Scientist: The target is a helix-turn-helix domain-containing protein from Microbacterium: MARTSVRQIIRSGTLTRHELTPGQSIVLLALADRADATGESFPSQETLALDLGMSRLGIRKCIDVLVDKHLVEIVEKGGPRRSTRYRITVPSYLRATL

The starting nanobody, numbered sequentially along its chain, is: EVQLVESGGGLVQPGGSLRLSCAASGRTFSIYKTGWFRQAPGKGRELVASILARTDYAYYPDSVEGRFTISRDNAKRMVYLQMNSLRAEDTAVYYCAATDKLGTAGKYDYWGQGTQVTVSS

Backbone model:
Amino acid sequence: MARTSVRQIIRSGTLTRHELTPGQSIVLLALADRADATGESFPSQETLALDLGMSRLGIRKCIDVLVDKHLVEIVEKGGPRRSTRYRITVPSYLRATL
Amino acid sequence: EVQLVESGGGLVQPGGSLRLSCAASGRTFSIYKTGWFRQAPGKGRELVASILARTDYAYYPDSVEGRFTISRDNAKRMVYLQMNSLRAEDTAVYYCAATDKLGTAGKYDYWGQGTQVTVSS
């Protein structure tokens, strides 16, 4: 849910534990910042690119790595008329220790 | 085209250990991610470990973290799953799977035929 906040991700050491680059880290934080009460986030890649000063391709590459590292889950794949829906995966260490 | 063959399954007592091997052949240079899945009778397939070829970054779900270790030997085209502290709940057919695609929600394109692991007292 929205309880996996930007602060919790930074303070738990998640970014270093999962060996994220700065780009991957800021994309993860941007998704967490936009997450709704259920923990789901659906900004377009264009919105993320504008917000973060990154190219759309750079955003996509970062998201791909976050998915492969199981920090972000694709809940509903996007298409021409809708953005992809993401969920921040809550690791057990984040739930039990902060 | 990639072919995967698992080996190393068998019968083991609770608390015991077992090492599974996955031999890859064919166009293995393109493999990006390899995973181990298991399927108990009447249940769906469950990912239990994955490893990224470029970084050796490994992932484990909570159910096996601390007990299972995935590793690979690129020179031998092998991926291994070391399973320690085995429990009856770990009884399943174990499958090796691989993909050459990034970020496709963990979709795996190539699958082995499976090896049986049975944990019983």
């Amino acid at each position: 849910m929205a309880r996996t906040s930007v602060r919790q991700i930074i303070r738990s050491g998640t970014l270093t534990r999962h060996e994220l680059t700065p780009g991957q880290s800021i994309v993860l934080l941007a998704l967490a910042d936009r997450a709704d009460a259920t923990g789901e986030s659906f900004p377009s890649q264009e919105t993320l690119a504008l917000d973060l000063g990154m190219s759309r391709l750079g955003i996509r590459k970062c998201i791909d790595v976050l998915v492969d590292k199981h920090l972000v889950e694709i809940v509903e794949k996007g298409g021409p008329r809708r953005s992809t829906r993401y969920r921040i995966t809550v690791p057990s260490y984040l739930r039990a220790t902060l | 085209e990639v072919q995967l063959v698992e080996s190393g399954g068998g019968l083991v007592q609770p608390g015991g250990s077992l090492r599974l091997s996955c031999a890859a052949s064919g166009r293995t240079f393109s493999i990006y991610k390899t995973g181990w899945f298991r399927q108990a009778p009447g249940k769906g397939r469950e990912l239990v470990a994955s490893i990224l070829a470029r970084t050796d970054y490994a992932y484990y779900p909570d159910s096996v973290e601390g007990r299972f270790t995935i590793s690979r030997d690129n020179a031998k085209r092998m991926v291994y799953l070391q399973m320690n502290s085995l429990r009856a709940e770990d009884t399943a057919v174990y499958y090796c799977a691989a993909t050459d695609k990034l970020g496709t929600a963990g979709k795996y394109d190539y699958w082995g035929q499976g090896t049986q692991v049975t944990v019983s007292s």

How does it sit?

Colleague: The structures and each edit's effects are computed predictions, not measurements. The binder's Tyr32 and Lys33 in CDR1 and Gly103 in CDR3 meet the target's helical Asp68, with binder Leu102 against target Asp64. In CDR2, Tyr57 lies against target His18 and Lys69, and Tyr59 against target His70. Framework Asp62 forms a salt bridge with target Arg95.

Scientist: The first trial is Y32F. Binder Tyr32 rests on target Asp68 and hydrogen-bonds to it. What happens?

Colleague: It ranks far lower, with no reliable placement on the target. Phenylalanine may keep the bulk beside that carboxylate without offering it a polar partner.

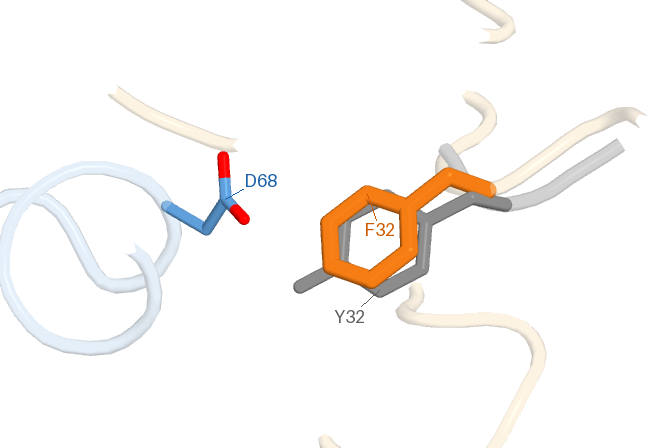
Y32F beside target Asp68, with the old side chain gray, the new one orange and target residues blue. Throughout, dashed lines are the polar contacts of just the one model drawn; the description keeps to bonds found in a majority of the models.

Scientist: And L52R+A105T? Leu52 in CDR2 grazes target Asp68 and Lys69, and Ala105 in CDR3 grazes target Val67.

Colleague: Predicted affinity falls sharply, and the pose becomes uncertain. Arginine might repel Lys69, or threonine might crowd the loop.

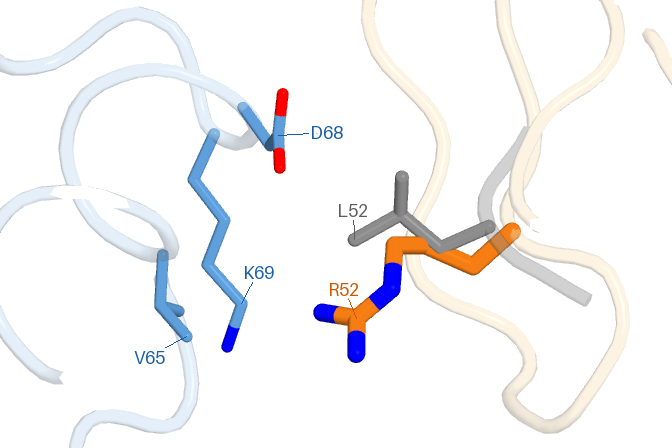
L52R laid onto the earlier pose, with target Val65, Asp68 and Lys69.

Scientist: What about G106D, where the CDR3 glycine has no steady target contact?

Colleague: That is predicted to bind better and becomes the incumbent. Asp106 brushes target His70, and binder Lys33 now also nestles against Asp68. The aspartate may steady the loop or suit the polar histidine.

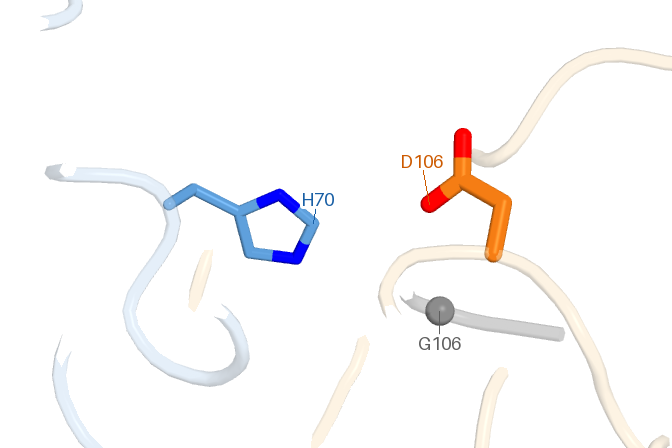
G106D near target His70.

Scientist: Next is Y57L+D106A. Tyr57 hydrogen-bonds to target His18 and lies against it and Lys69, while Asp106 skims His70.

Colleague: It ranks far below the incumbent and finds no dependable pose. Both positions lose polar groups, so either could be responsible.

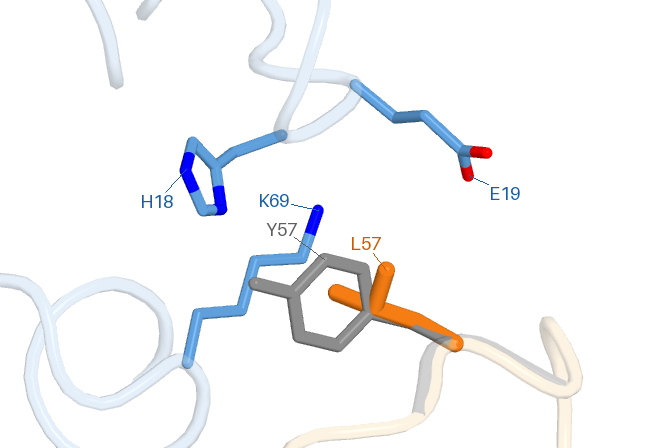
Y57L laid onto the earlier pose, with target His18, Glu19 and Lys69.

Scientist: How does K33H+Y57F fare? Lys33 salt-bridges target Asp68, and Tyr57 bonds to His18.

Colleague: It is predicted to bind much worse. His33 hydrogen-bonds to Asp68 without a salt bridge, and Phe57 keeps its packing but loses the bond to His18. Binder Leu52 settles against Asp68 as Tyr32 lets go. The weakened polar pairing probably outweighs that gain.

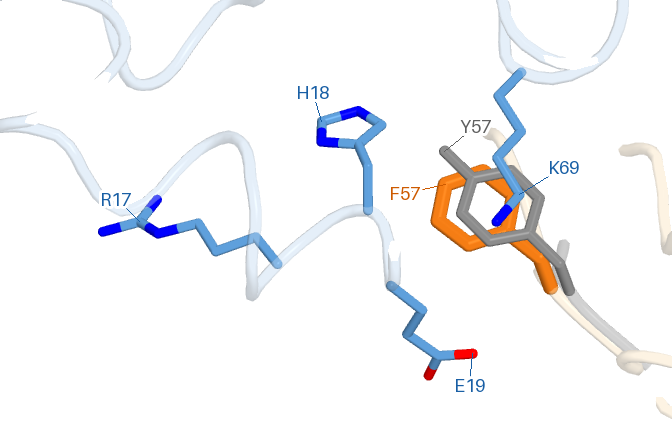
Y57F with target Arg17, His18, Glu19 and Lys69.

Scientist: Then Y57E alone, replacing the ring against target His18 and Lys69?

Colleague: Predicted affinity falls steeply. Yet Glu57 keeps the hydrogen bond and packing and adds a salt bridge to Lys69, while Lys33 loses its packing against Asp68. These contacts hardly explain the drop, though the ring's shape may matter.

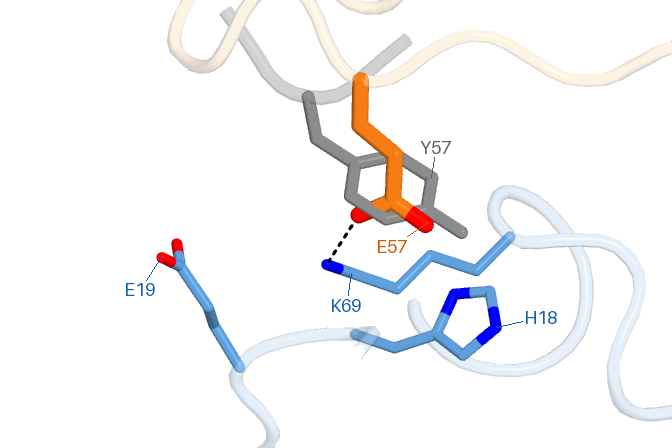
Y57E with target His18, Glu19 and Lys69.

Scientist: Y57L+Y59W changes both CDR2 tyrosines, which cover target His18, Lys69 and His70. The result?

Colleague: A much lower rank, with no settled pose. Leucine cannot hydrogen-bond through its side chain, and tryptophan may be too large beside His70.

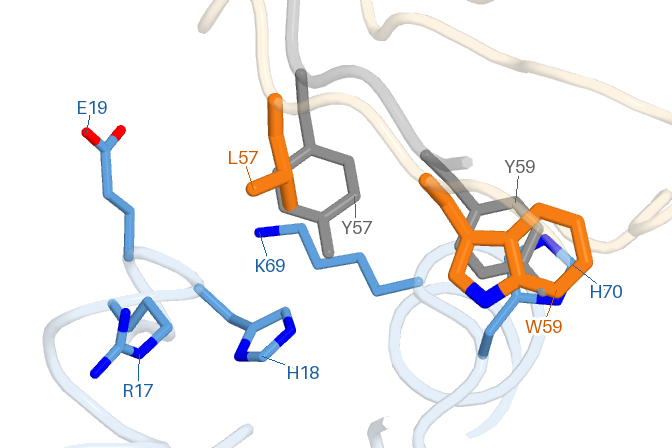
Y57L+Y59W with target Arg17, His18, Glu19, Lys69 and His70.

Scientist: What does G103F do? The glycine's backbone hydrogen-bonds to target Asp68.

Colleague: The design is predicted to bind far worse and cannot be placed reliably. Glycine probably lets CDR3 approach the helix more closely than a ring allows.

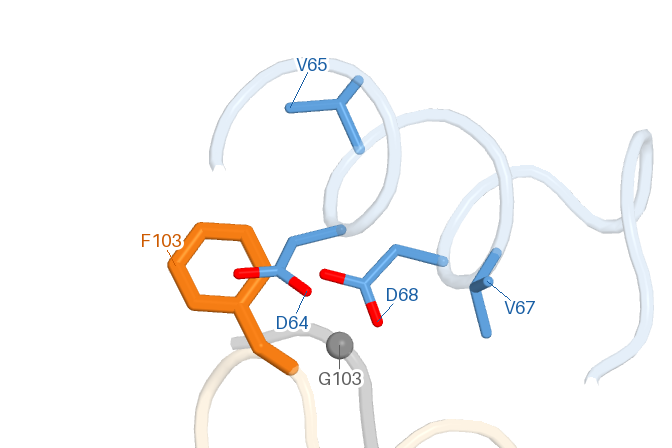
G103F with target Asp64, Val65, Val67 and Asp68.

Scientist: And Y57F+G103S, at the residues bonding to target His18 and Asp68?

Colleague: This ranks far lower, and its docking is unclear. Even serine might disturb the turn, but the missing tyrosine hydroxyl could also account for it.

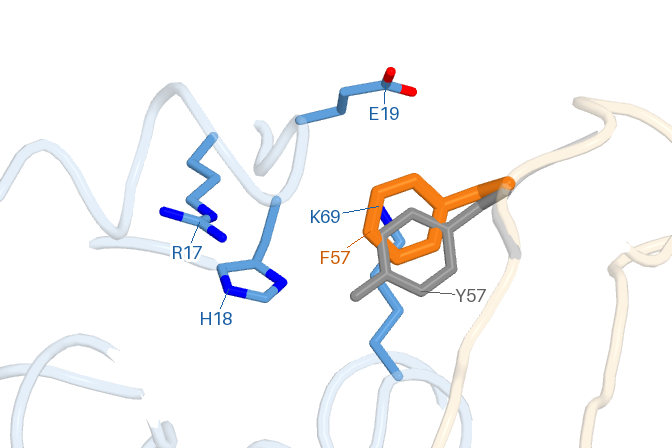
Y57F laid onto the earlier pose, with target Arg17, His18, Glu19 and Lys69.

Scientist: Y57K+G103N alters the same contacts with His18 and Asp68. How does it compare?

Colleague: Predicted affinity falls a long way, and no clear pose emerges. Lys57 would bring like charge near target Lys69, and asparagine may crowd CDR3.

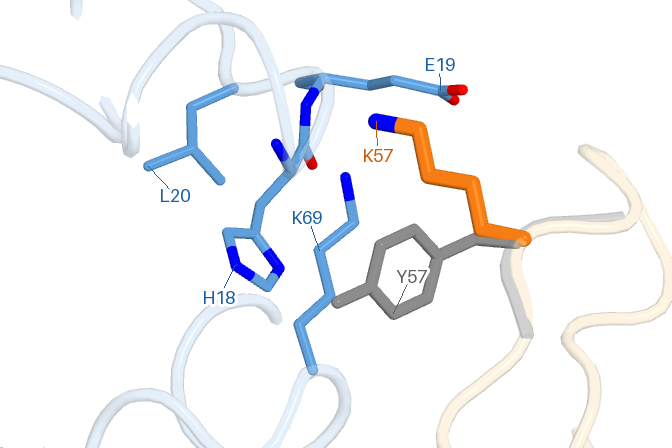
Y57K laid onto the earlier pose, with target His18, Glu19, Leu20 and Lys69.

Scientist: Now Y57W+Y59H, where the tyrosines meet target His18, Lys69 and His70?

Colleague: It is predicted to bind much worse, with an unresolved pose. Both replacements are aromatic, so a ring alone seems insufficient at one or both positions.

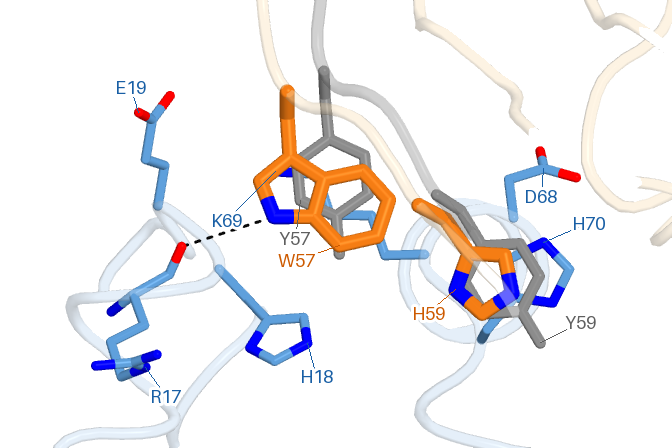
Y57W+Y59H with target Arg17, His18, Glu19, Asp68, Lys69 and His70.

Scientist: What of Y57W+D106G? Tyr57 bonds to target His18, and Asp106 lightly touches His70.

Colleague: It ranks far lower and lacks a trustworthy pose. The edit at 106 undoes the earlier gain, but the starting design docks with that glycine, so tryptophan probably fits poorly.

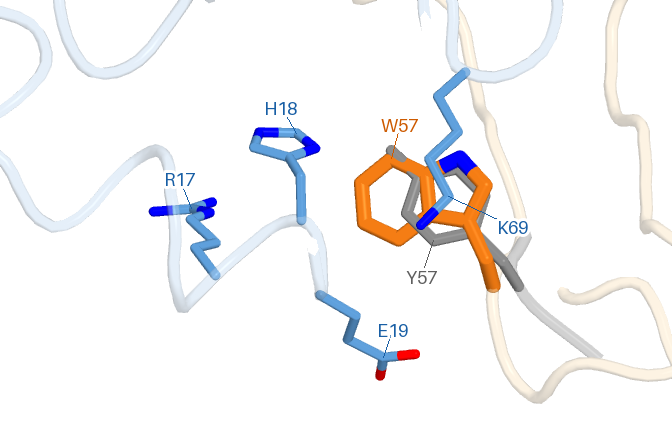
Y57W laid onto the earlier pose, with target Arg17, His18, Glu19 and Lys69.

Scientist: Then comes Y32R+Y57E, replacing the tyrosines bonded to target Asp68 and His18.

Colleague: Predicted affinity falls heavily. Arg32 finds no steady contact, and Glu57 again bonds to His18 and Lys69. Binder Leu102 shifts from Asp64 to Asp68, and Thr104 loses a backbone bond to Asp68. Y57E does poorly alone, so arginine's share is unclear.

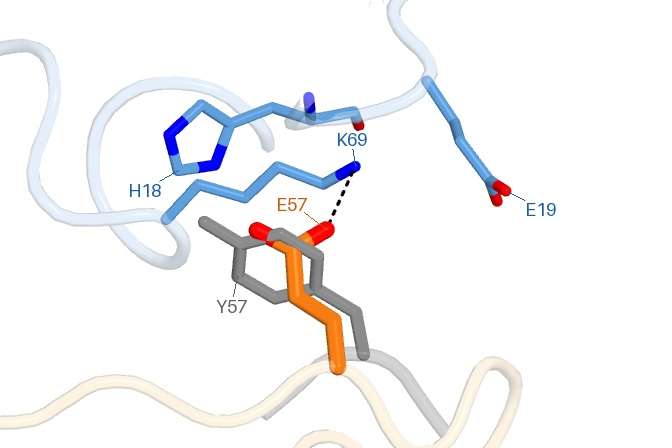
Y57E with target His18, Glu19 and Lys69.

Scientist: How about G103K+A105Y? Gly103 bonds to target Asp68 through its backbone, and Ala105 brushes Val67 and Asp68.

Colleague: It ranks much lower, with no convincing placement. Two large side chains plausibly push CDR3 off the helix.

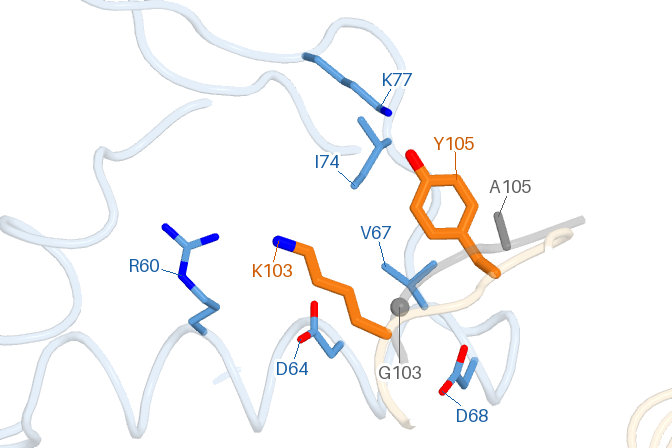
G103K+A105Y with target Arg60, Asp64, Val67, Asp68, Ile74 and Lys77.

Scientist: And L102F, where the leucine leans on target Asp64?

Colleague: Predicted affinity is about unchanged, so the incumbent stays. Phe102 leans on Asp64 too, suggesting room for either hydrophobic side chain.

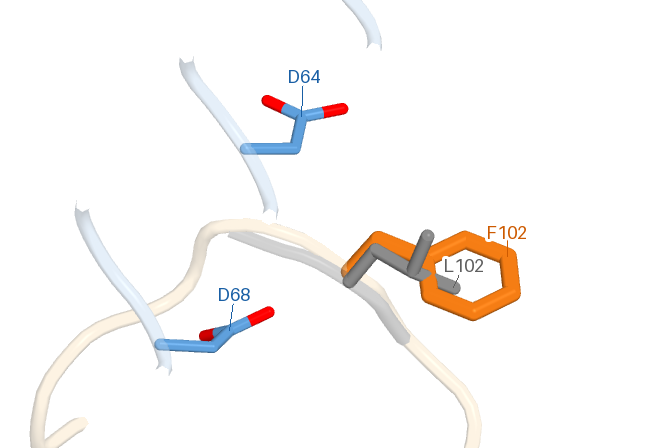
L102F with target Asp64 and Asp68.

Scientist: What about Y32W+Y59F? Tyr32 bonds to target Asp68, and Tyr59 rests on His70.

Colleague: It ranks about level, and neither edit is kept. Trp32 hydrogen-bonds to Asp68 and lies against target Val65, while Phe59 still covers His70. The hydroxyl at 59 appears dispensable, at least in this pairing.

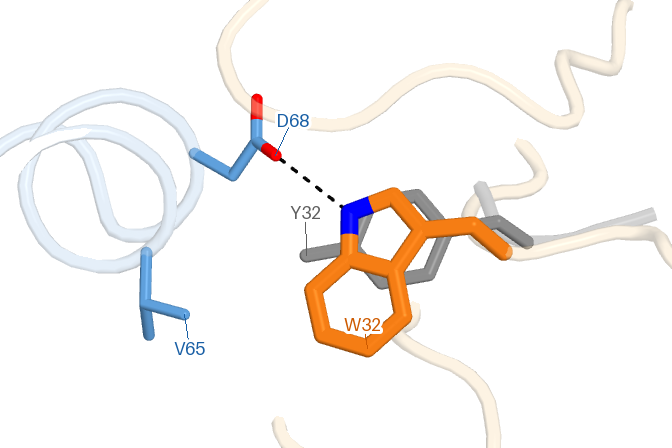
Y32W with target Val65 and Asp68.

Scientist: Next, Y32K+T99N. Tyr32 sits against and bonds to target Asp68, while Thr99 in CDR3 has no steady contact.

Colleague: This is predicted to bind better and becomes the incumbent. Neither new residue touches the target steadily. However, Leu102 moves from Asp64 to Asp68, Gly103 gains a backbone-to-backbone bond with Asp64, and Asp106 hydrogen-bonds to His70. The pair may reseat CDR3, but neither edit can be credited alone.

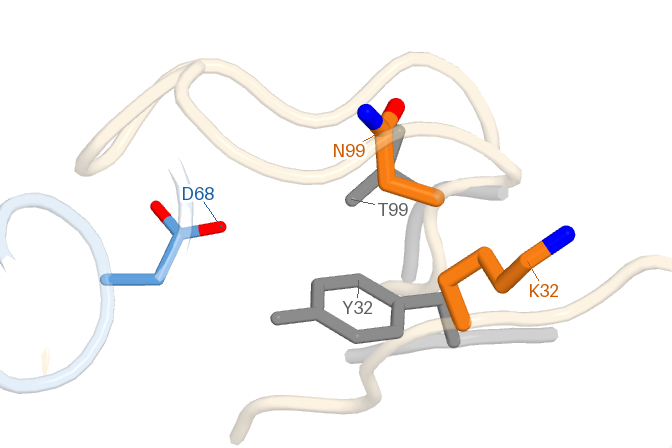
Y32K+T99N with target Asp68.

Scientist: And S50T+A105D? Ser50 in CDR2 grazes target Asp68, and Ala105's backbone now bonds to it.

Colleague: Predicted affinity falls sharply. Thr50 only brushes His70, Asp105 skims Val67, Asp68 and His70, and the backbone bonds from 104 and 105 to Asp68 disappear. Repulsion between the aspartates is plausible, though threonine may contribute.

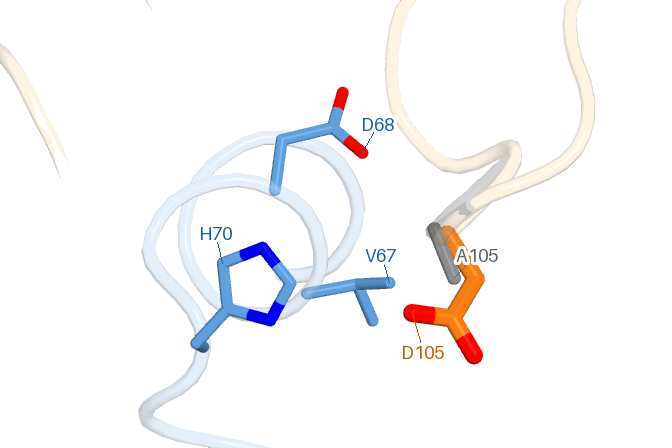
A105D with target Val67, Asp68 and His70.

Scientist: Which design is best overall?

Colleague: The one carrying Y32K+T99N+G106D. It ranks far above the start, with moderate confidence in its predicted interface: EVQLVESGGGLVQPGGSLRLSCAASGRTFSIKKTGWFRQAPGKGRELVASILARTDYAYYPDSVEGRFTISRDNAKRMVYLQMNSLRAEDTAVYYCAANDKLGTADKYDYWGQGTQVTVSS

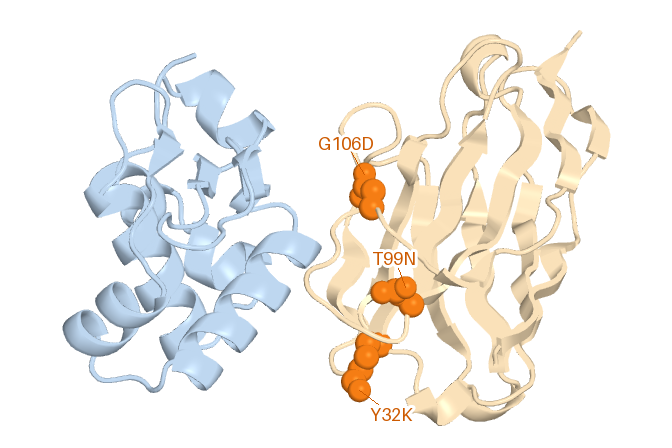
The final complex, with the target pale blue, the binder pale orange and side chains that differ from the start as orange spheres.

Scientist: So what does this target want?

Colleague: The predictions favor surrounding target Asp68 with the binder's Lys33 salt bridge and backbone hydrogen bonds from Gly103, Thr104 and Ala105. They favor tyrosine at 57 against target His18, Glu19 and Lys69, with tyrosine or phenylalanine at 59 and aspartate at 106 meeting target His70. Position 102 accepts leucine or phenylalanine, and 32 need not touch the target when lysine is paired with Asn99.

They disfavor replacing Tyr57 or Gly103, using phenylalanine at 32, and adding bulk or negative charge at 105, although much of that evidence comes from paired edits.